Client: The target is a thioredoxin domain-containing protein from the Terrabacteria group, possibly one domain of it, and the binder is a nanobody.

Target: MTEYPKKDFTTGRSIVLLYGGYQNNCNITLSMLYDIEKRHSNINFIKVNTSKYYKVKEKYQIHILPTILYFRDGNLIDKLKGPFNYHQIEQMIQRS

Starting nanobody: EVQLVESGGGLVQAGGSLRLSCVASGINIGDYGMAWYRQPPGNERDWVATIFGGSTDYADSVKGRFTVSRDNAKNTLYLQMNSLEPEDTATYYCWDVDYLIWGQGTLVTVSS

Here is the predicted structure of the unmutated complex.
Amino acid sequence: MTEYPKKDFTTGRSIVLLYGGYQNNCNITLSMLYDIEKRHSNINFIKVNTSKYYKVKEKYQIHILPTILYFRDGNLIDKLKGPFNYHQIEQMIQRS
Amino acid sequence: EVQLVESGGGLVQAGGSLRLSCVASGINIGDYGMAWYRQPPGNERDWVATIFGGSTDYADSVKGRFTVSRDNAKNTLYLQMNSLEPEDTATYYCWDVDYLIWGQGTLVTVSS
Repeated sequence: MTEYPKKDFTTGRSIVLLYGGYQNNCNITLSMLYDIEKRHSNINFIKVNTSKYYKVKEKYQIHILPTILYFRDGNLIDKLKGPFNYHQIEQMIQRS
Repeated sequence: EVQLVESGGGLVQAGGSLRLSCVASGINIGDYGMAWYRQPPGNERDWVATIFGGSTDYADSVKGRFTVSRDNAKNTLYLQMNSLEPEDTATYYCWDVDYLIWGQGTLVTVSS
């Protein structure tokens, strides 16, 4: 996964993990997303540290972390609030 | 409304230098992070550099040759490009990392 802003999410398909805060259970989520990334080479997997880039969280009105946002051509088309599992993420990709 | 306008692109010989400008309106660039990207002809847009607060970061391919800076009084982001190579040929875009806004781009062509 690429750390924002080294990759943007305004073109194509992007899965964007919003993370941050002391109590965030990010390690399990990152492991899951890393495995899913291997099967979806045409999707950009991006992580955003919302402790630093907090305006991104505000823009999409995200109050719970971790949260996954799914973008197509810069438009937010779905989101999953944590905790989540492998199946939920794969279904989000397939439905969109 | 927030606008970003790039300028300073053009044709330059390999080994030359060029400075790009990105003038912002509707925001204070000193309050947020700003980045430069580039899109080589027929390729995807690649990250070049970020400035956030007092910190800067660079893609490995431009480290030591490019310098990102900003002038808060002029509300302008700069990219100083030195020792230019033909591989630096691209359309260069500024990006507001918080507002998620692109400029229109400025073309840089480096001839060998």

How does the nanobody sit?

Consultant: All structures and binding changes here are computed, and none is confirmed by measurement. Numbering is sequential along each chain, not by an antibody scheme.

The nanobody covers the target's loop from Y4 to T10, plus K52, Y53 and helical K55, K59 and Y60. Its framework lines the loop with Y37, W47 and W102, while its E44 and CDR2 residue D57 form salt bridges to target K7 and K6. CDR3 spans loop and helix.

Client: The first mutant is Y32I+D96W+V97Y+D98E. Binder Y32 in CDR1 and D98 in CDR3 lie against target K55. Also in CDR3, D96 grazes target Y4, and V97 meets Y4, P5 and Y53.

Consultant: It ranks far lower, with no reliable pose. Added bulk may crowd CDR3, but no single substitution can be blamed.

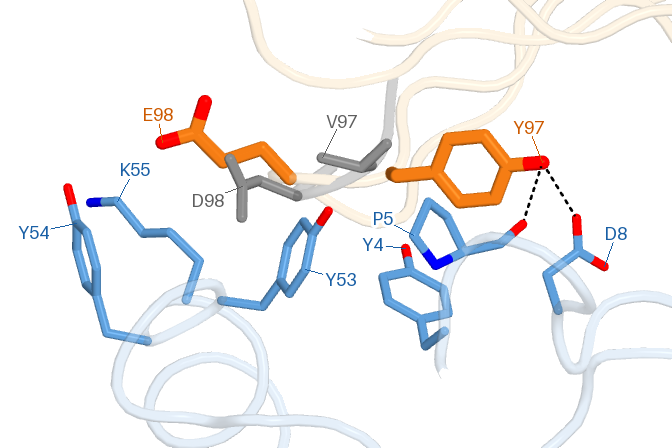
V97Y and D98E near target Y4, P5, Y53 and K55, with old side chains gray, new ones orange and target residues blue. Dashes in these pictures mark polar contacts in a single prediction; the text follows the consensus of the predictions, so the two can differ.

Client: What about L100I? This CDR3 leucine nestles against target F9, K59 and Y60.

Consultant: It is a poorer predicted binder, without a dependable pose. Isoleucine branches closer to the backbone, which may fit this spot badly.

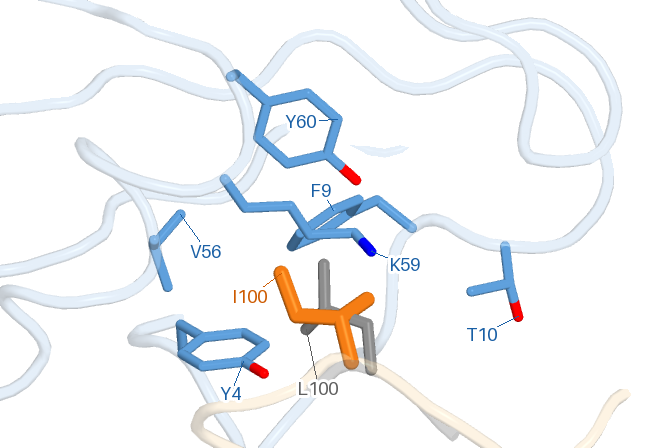
L100I near target F9, K59 and Y60.

Client: And Y32F, at the tyrosine resting on target K55?

Consultant: The ranking is about level, so the starting design stays. Phenylalanine still rests on K55, suggesting the hydroxyl adds little here.

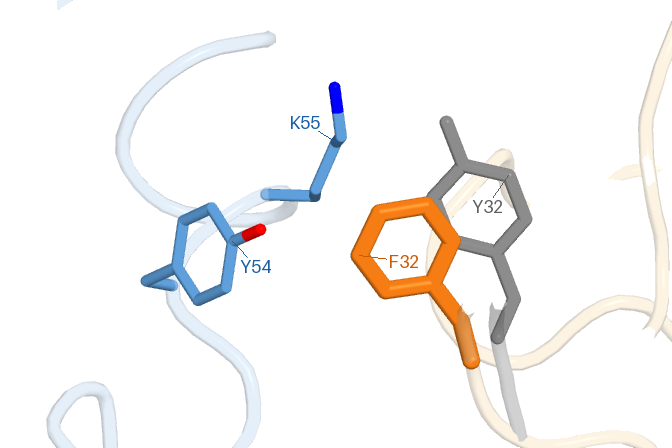
Y32F near target Y54 and K55.

Client: Y99N changes a CDR3 tyrosine that only brushes target K59. How does it fare?

Consultant: It outperforms the start in silico and becomes the working design. Asparagine also just brushes K59, so the contacts don't explain the gain.

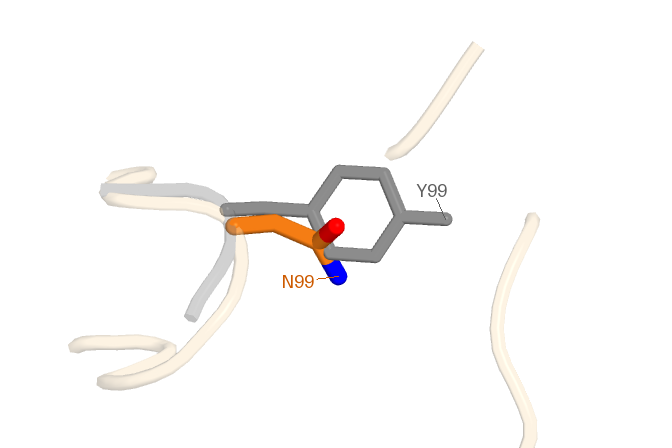
Y99N, with no target residue close enough to draw.

Client: What does G53R do? This CDR2 glycine has no consistent contact with the target.

Consultant: Predicted binding is essentially unchanged, and the substitution is not kept. The arginine finds no lasting partner either.

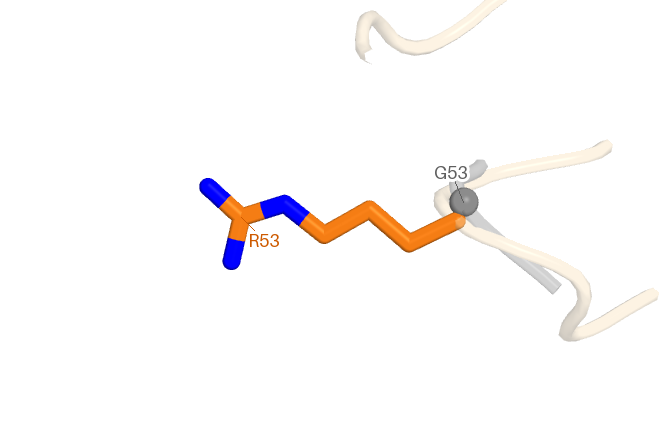
G53R, with no target residue near enough to show.

Client: Next is G33A+F52I+G53R+L100Q. Binder G33 in CDR1 and G53 make no lasting contact, F52 in CDR2 lies against target K52 and Y53, and L100 against target F9, K59 and Y60.

Consultant: The combination is computed to be favorable, and all four join Y99N in the working design. Binder A33 now meets target Y53, I52 keeps the phenylalanine's partners, and R53 skims target K52 and Y54. Q100 hydrogen-bonds to target Y4 and Y60 while touching F9. Binder N99 gains a backbone hydrogen bond to target K59, though Y32 loses a hydrogen bond to K55. Glutamine's amide plausibly suits the tyrosine hydroxyls, but the credit cannot be divided.

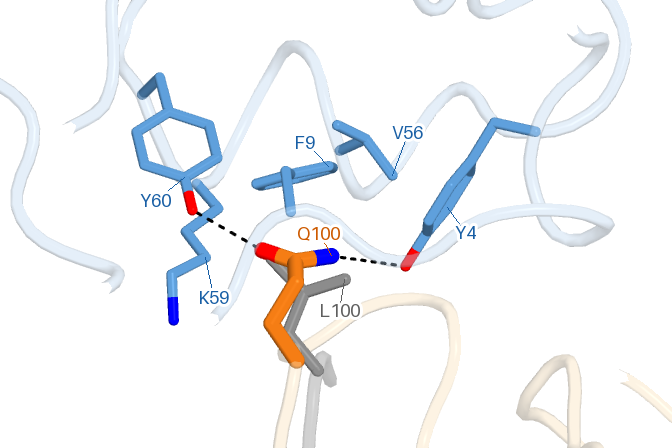
L100Q near target Y4, F9 and Y60.

Client: How about D31L+Y32F+T50Y+V97L? Binder D31 in CDR1 has a backbone hydrogen bond to target K55, which Y32 also touches. T50 in CDR2 meets target P5, and V97 sits among Y4, P5 and Y53.

Consultant: This mutant underperforms badly in silico and has no trustworthy pose. Larger side chains around target P5 might clash, though nothing isolates that.

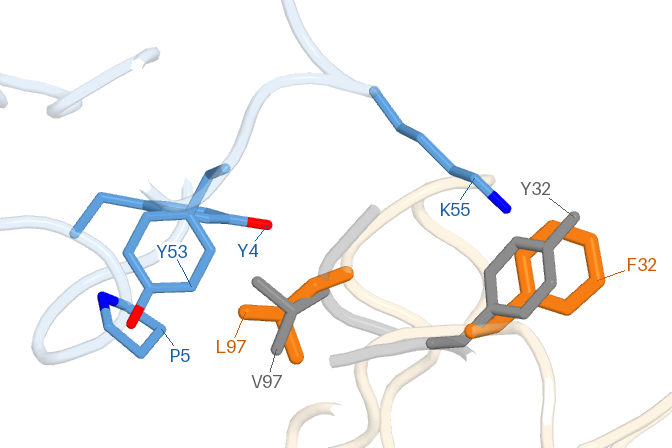
V97L and Y32F near target Y4, P5, Y53 and K55.

Client: What of A33L, where the alanine touches target Y53?

Consultant: It is computed to be strongly unfavorable, and no pose is convincing. The gap beside Y53 probably takes a methyl group but not a leucine.

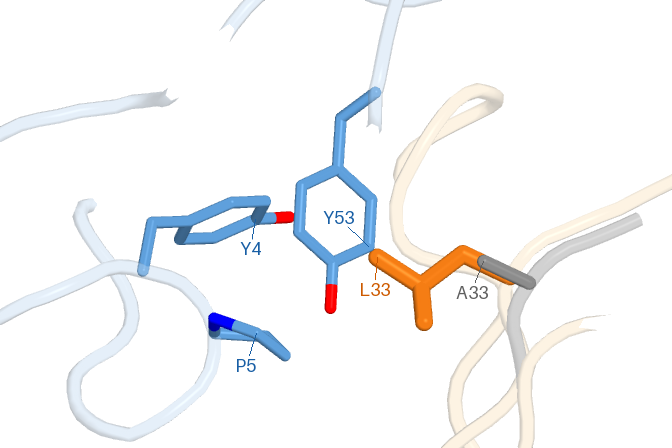
A33L laid onto the earlier design's pose, near target Y4, P5 and Y53.

Client: D98A replaces the CDR3 aspartate lying against target K55. What happens?

Consultant: The mutant ranks far below the working design, with its placement uncertain. Losing a negative charge beside lysine could matter, as could a change in the shape of CDR3.

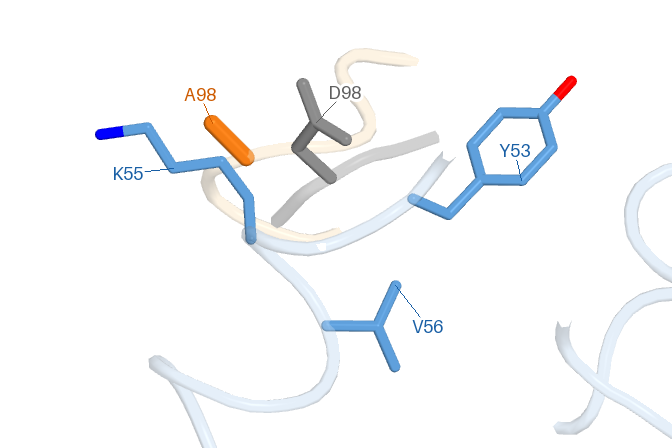
D98A near target Y53, K55 and V56.

Client: And D98E, at that same contact with target K55?

Consultant: It is a much poorer predicted binder, again without a reliable pose. Glutamate keeps the charge but adds a carbon, so aspartate's exact geometry seems to count.

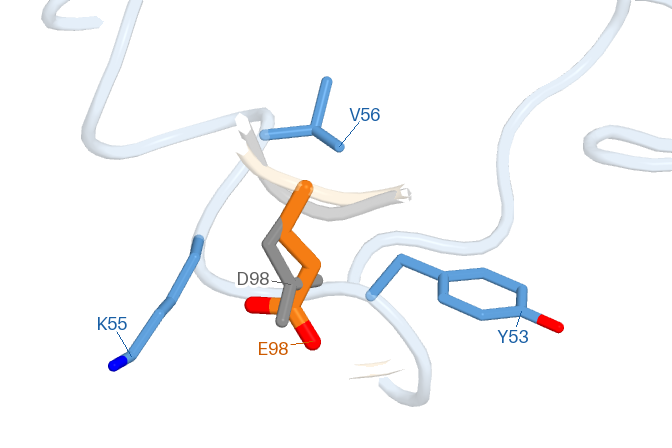
D98E near target Y53, K55 and V56.

Client: What about Y32N, swapping the ring against target K55 for a small amide?

Consultant: In silico it underperforms by a wide margin. With no dependable pose, there are no contacts to explain why.

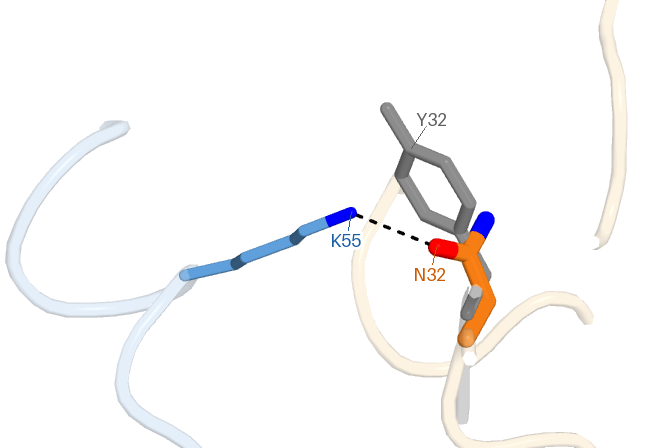
Y32N beside target K55.

Client: I52Y alters the CDR2 isoleucine that meets target K52 and Y53. How does it compare?

Consultant: It ranks far lower, and its pose is unresolved. Phenylalanine fitted here earlier, so rings are not excluded. The added hydroxyl or the changed neighbors may be responsible.

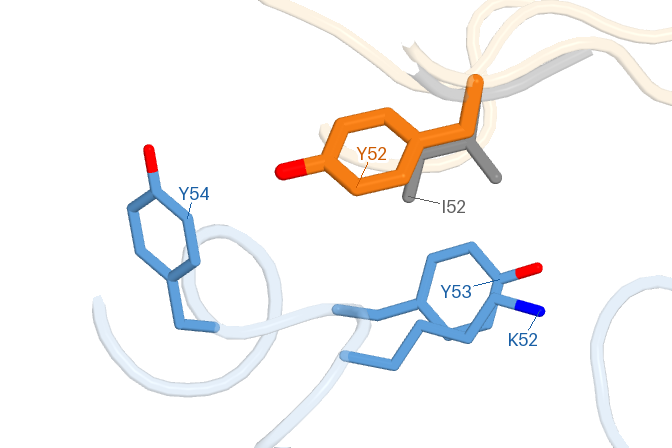
I52Y laid onto the earlier design's pose, near target K52, Y53 and Y54.

Client: And Y32W, a larger ring in place of the tyrosine against target K55?

Consultant: The substitution is computed to be highly unfavorable, with no credible pose. The indole may be too large, though size cannot explain the asparagine result.

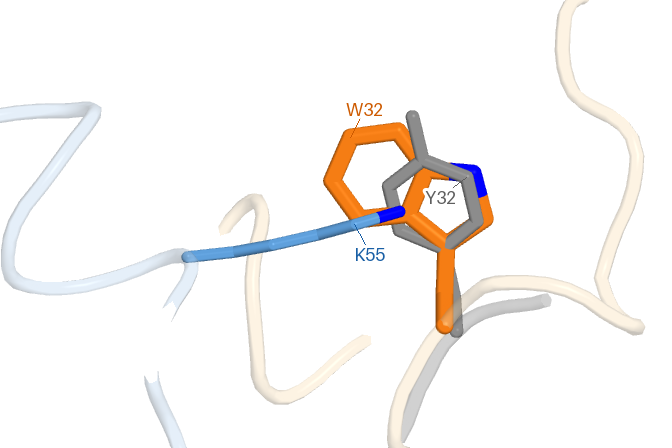
Y32W beside target K55.

Client: What does N99R do? The asparagine has that backbone hydrogen bond to target K59.

Consultant: It gives a far poorer predicted binder that cannot be placed reliably. A long, positive side chain may be unwelcome beside a lysine.

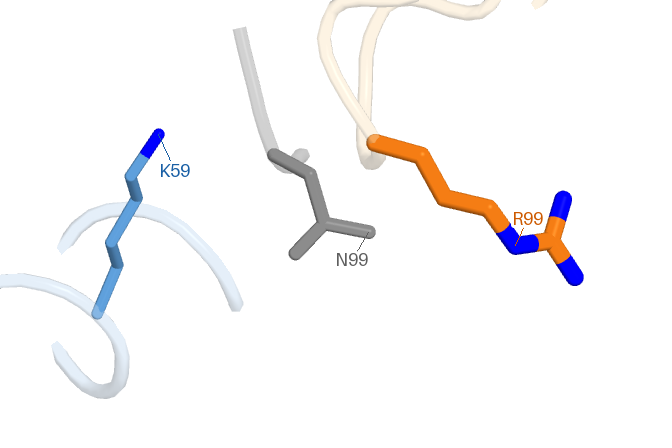
N99R beside target K59.

Client: Consider D31E+Y32H+W95M+V97A. Binder D31 and Y32 contact target K55. W95 in CDR3 hydrogen-bonds to target Y4 and touches D8 and T10, while V97 has a backbone hydrogen bond to Y4 and meets P5 and Y53.

Consultant: It ranks much lower, and the modelled pose changes. Binder E31 meets target Y22, which H32 grazes. M95 skims target S51 and Y54, and A97 touches S51 with a backbone hydrogen bond to K57. Shrinking both residues around target Y4 may release that anchor, but the four effects are inseparable.

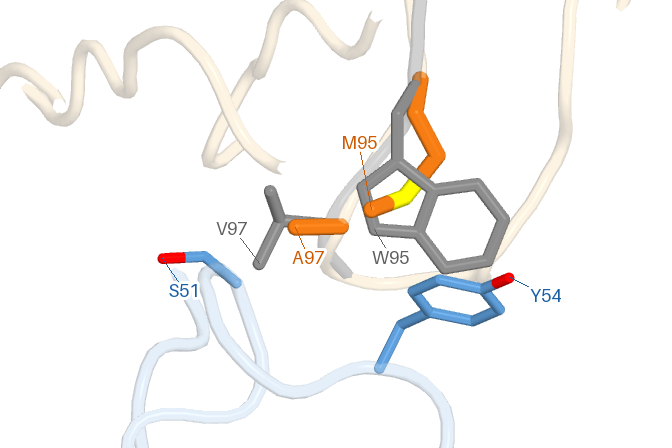
V97A and W95M near target S51 and Y54, with the old binder laid onto the new pose.

Client: What about V97R alone, at the valine among target Y4, P5 and Y53?

Consultant: It underperforms severely in silico, leaving no convincing pose. This ring-lined pocket probably suits a compact, nonpolar side chain better than a long, charged one.

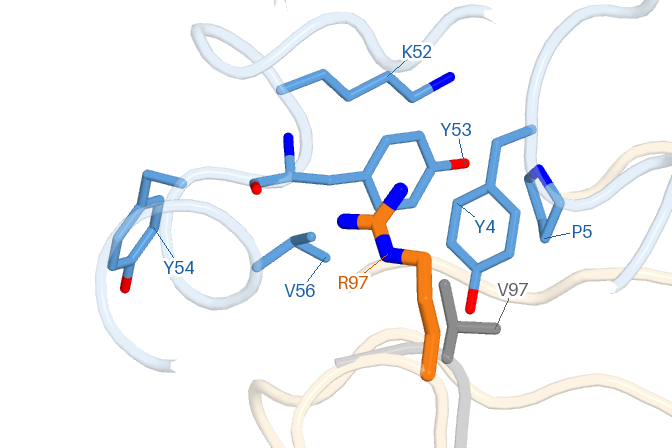
V97R laid onto the earlier design's pose, near target Y4, P5 and Y53.

Client: And Y32T, putting threonine where tyrosine rests on target K55?

Consultant: This is a better predicted binder, and Y32T enters the working design. Threonine makes no consistent target contact, so the contacts don't account for the gain. Since asparagine fared so differently, smallness is not enough, and an effect on the shape of CDR1 is only a guess.

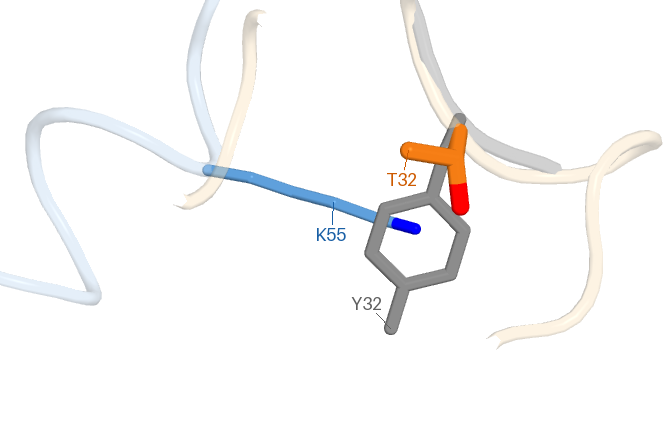
Y32T beside target K55.

Client: How does Q100M fare? The glutamine hydrogen-bonds to target Y4 and Y60 and touches F9.

Consultant: It is computed to be very unfavorable. Methionine lies against target F9, V56, K59 and Y60, but the hydrogen bonds vanish, and binder Y37 no longer rests against target D8. Nonpolar contact apparently cannot replace the amide's bonds to the tyrosines.

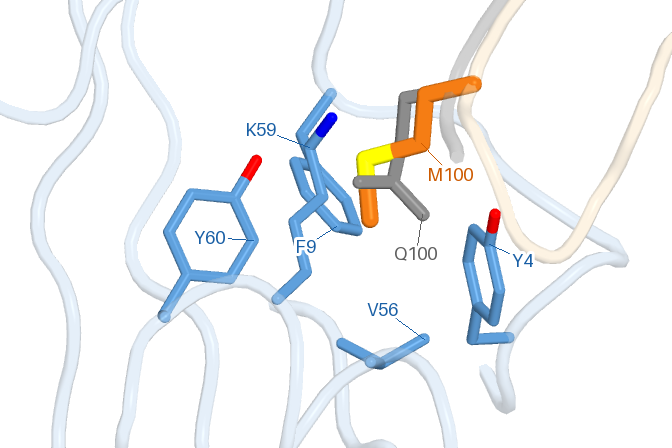
Q100M near target Y4, F9, V56, K59 and Y60.

Client: Which design is best overall?

Consultant: The one carrying Y32T+G33A+F52I+G53R+Y99N+L100Q. It is a far better predicted binder than the start, with a confidently modelled interface in which binder R53 hydrogen-bonds to the backbone of target K52.

Its sequence is: EVQLVESGGGLVQAGGSLRLSCVASGINIGDTAMAWYRQPPGNERDWVATIIRGSTDYADSVKGRFTVSRDNAKNTLYLQMNSLEPEDTATYYCWDVDNQIWGQGTLVTVSS

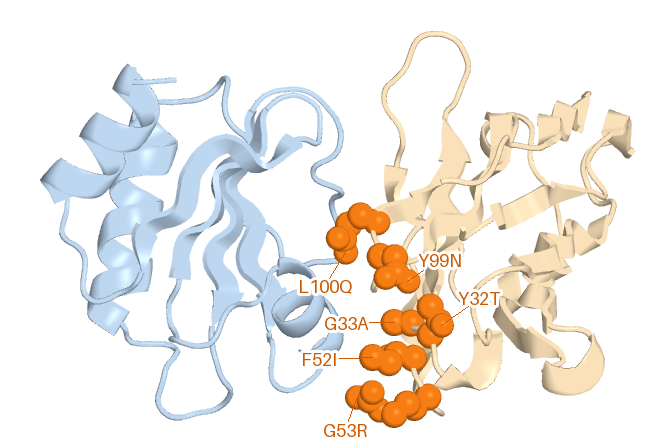
The whole final complex, with the target pale blue, the binder pale orange and side chains that differ from the start as orange spheres.

Client: What does this target want from a binder?

Consultant: The predictions favor a close fit around target Y4, P5 and Y53, with compact valine at binder position 97, small alanine at 33 and hydrophobic isoleucine at 52. They favor glutamine at 100, bonding to target Y4 and Y60, aspartate at 98 beside target K55, and asparagine at 99 beside target K59. Threonine is preferred at 32, for unclear reasons.

On the binder, aromatic Y37, W47, W95 and W102 line the target's loop, and acidic E44 and D57 pair with its lysines. These persist in the best model, though none is varied alone.

The predictions argue against extra bulk at binder position 33, tyrosine at 52, arginine at 97 or 99, and asparagine or tryptophan at 32. They also disfavor alanine or even glutamate at 98, and isoleucine or methionine at 100.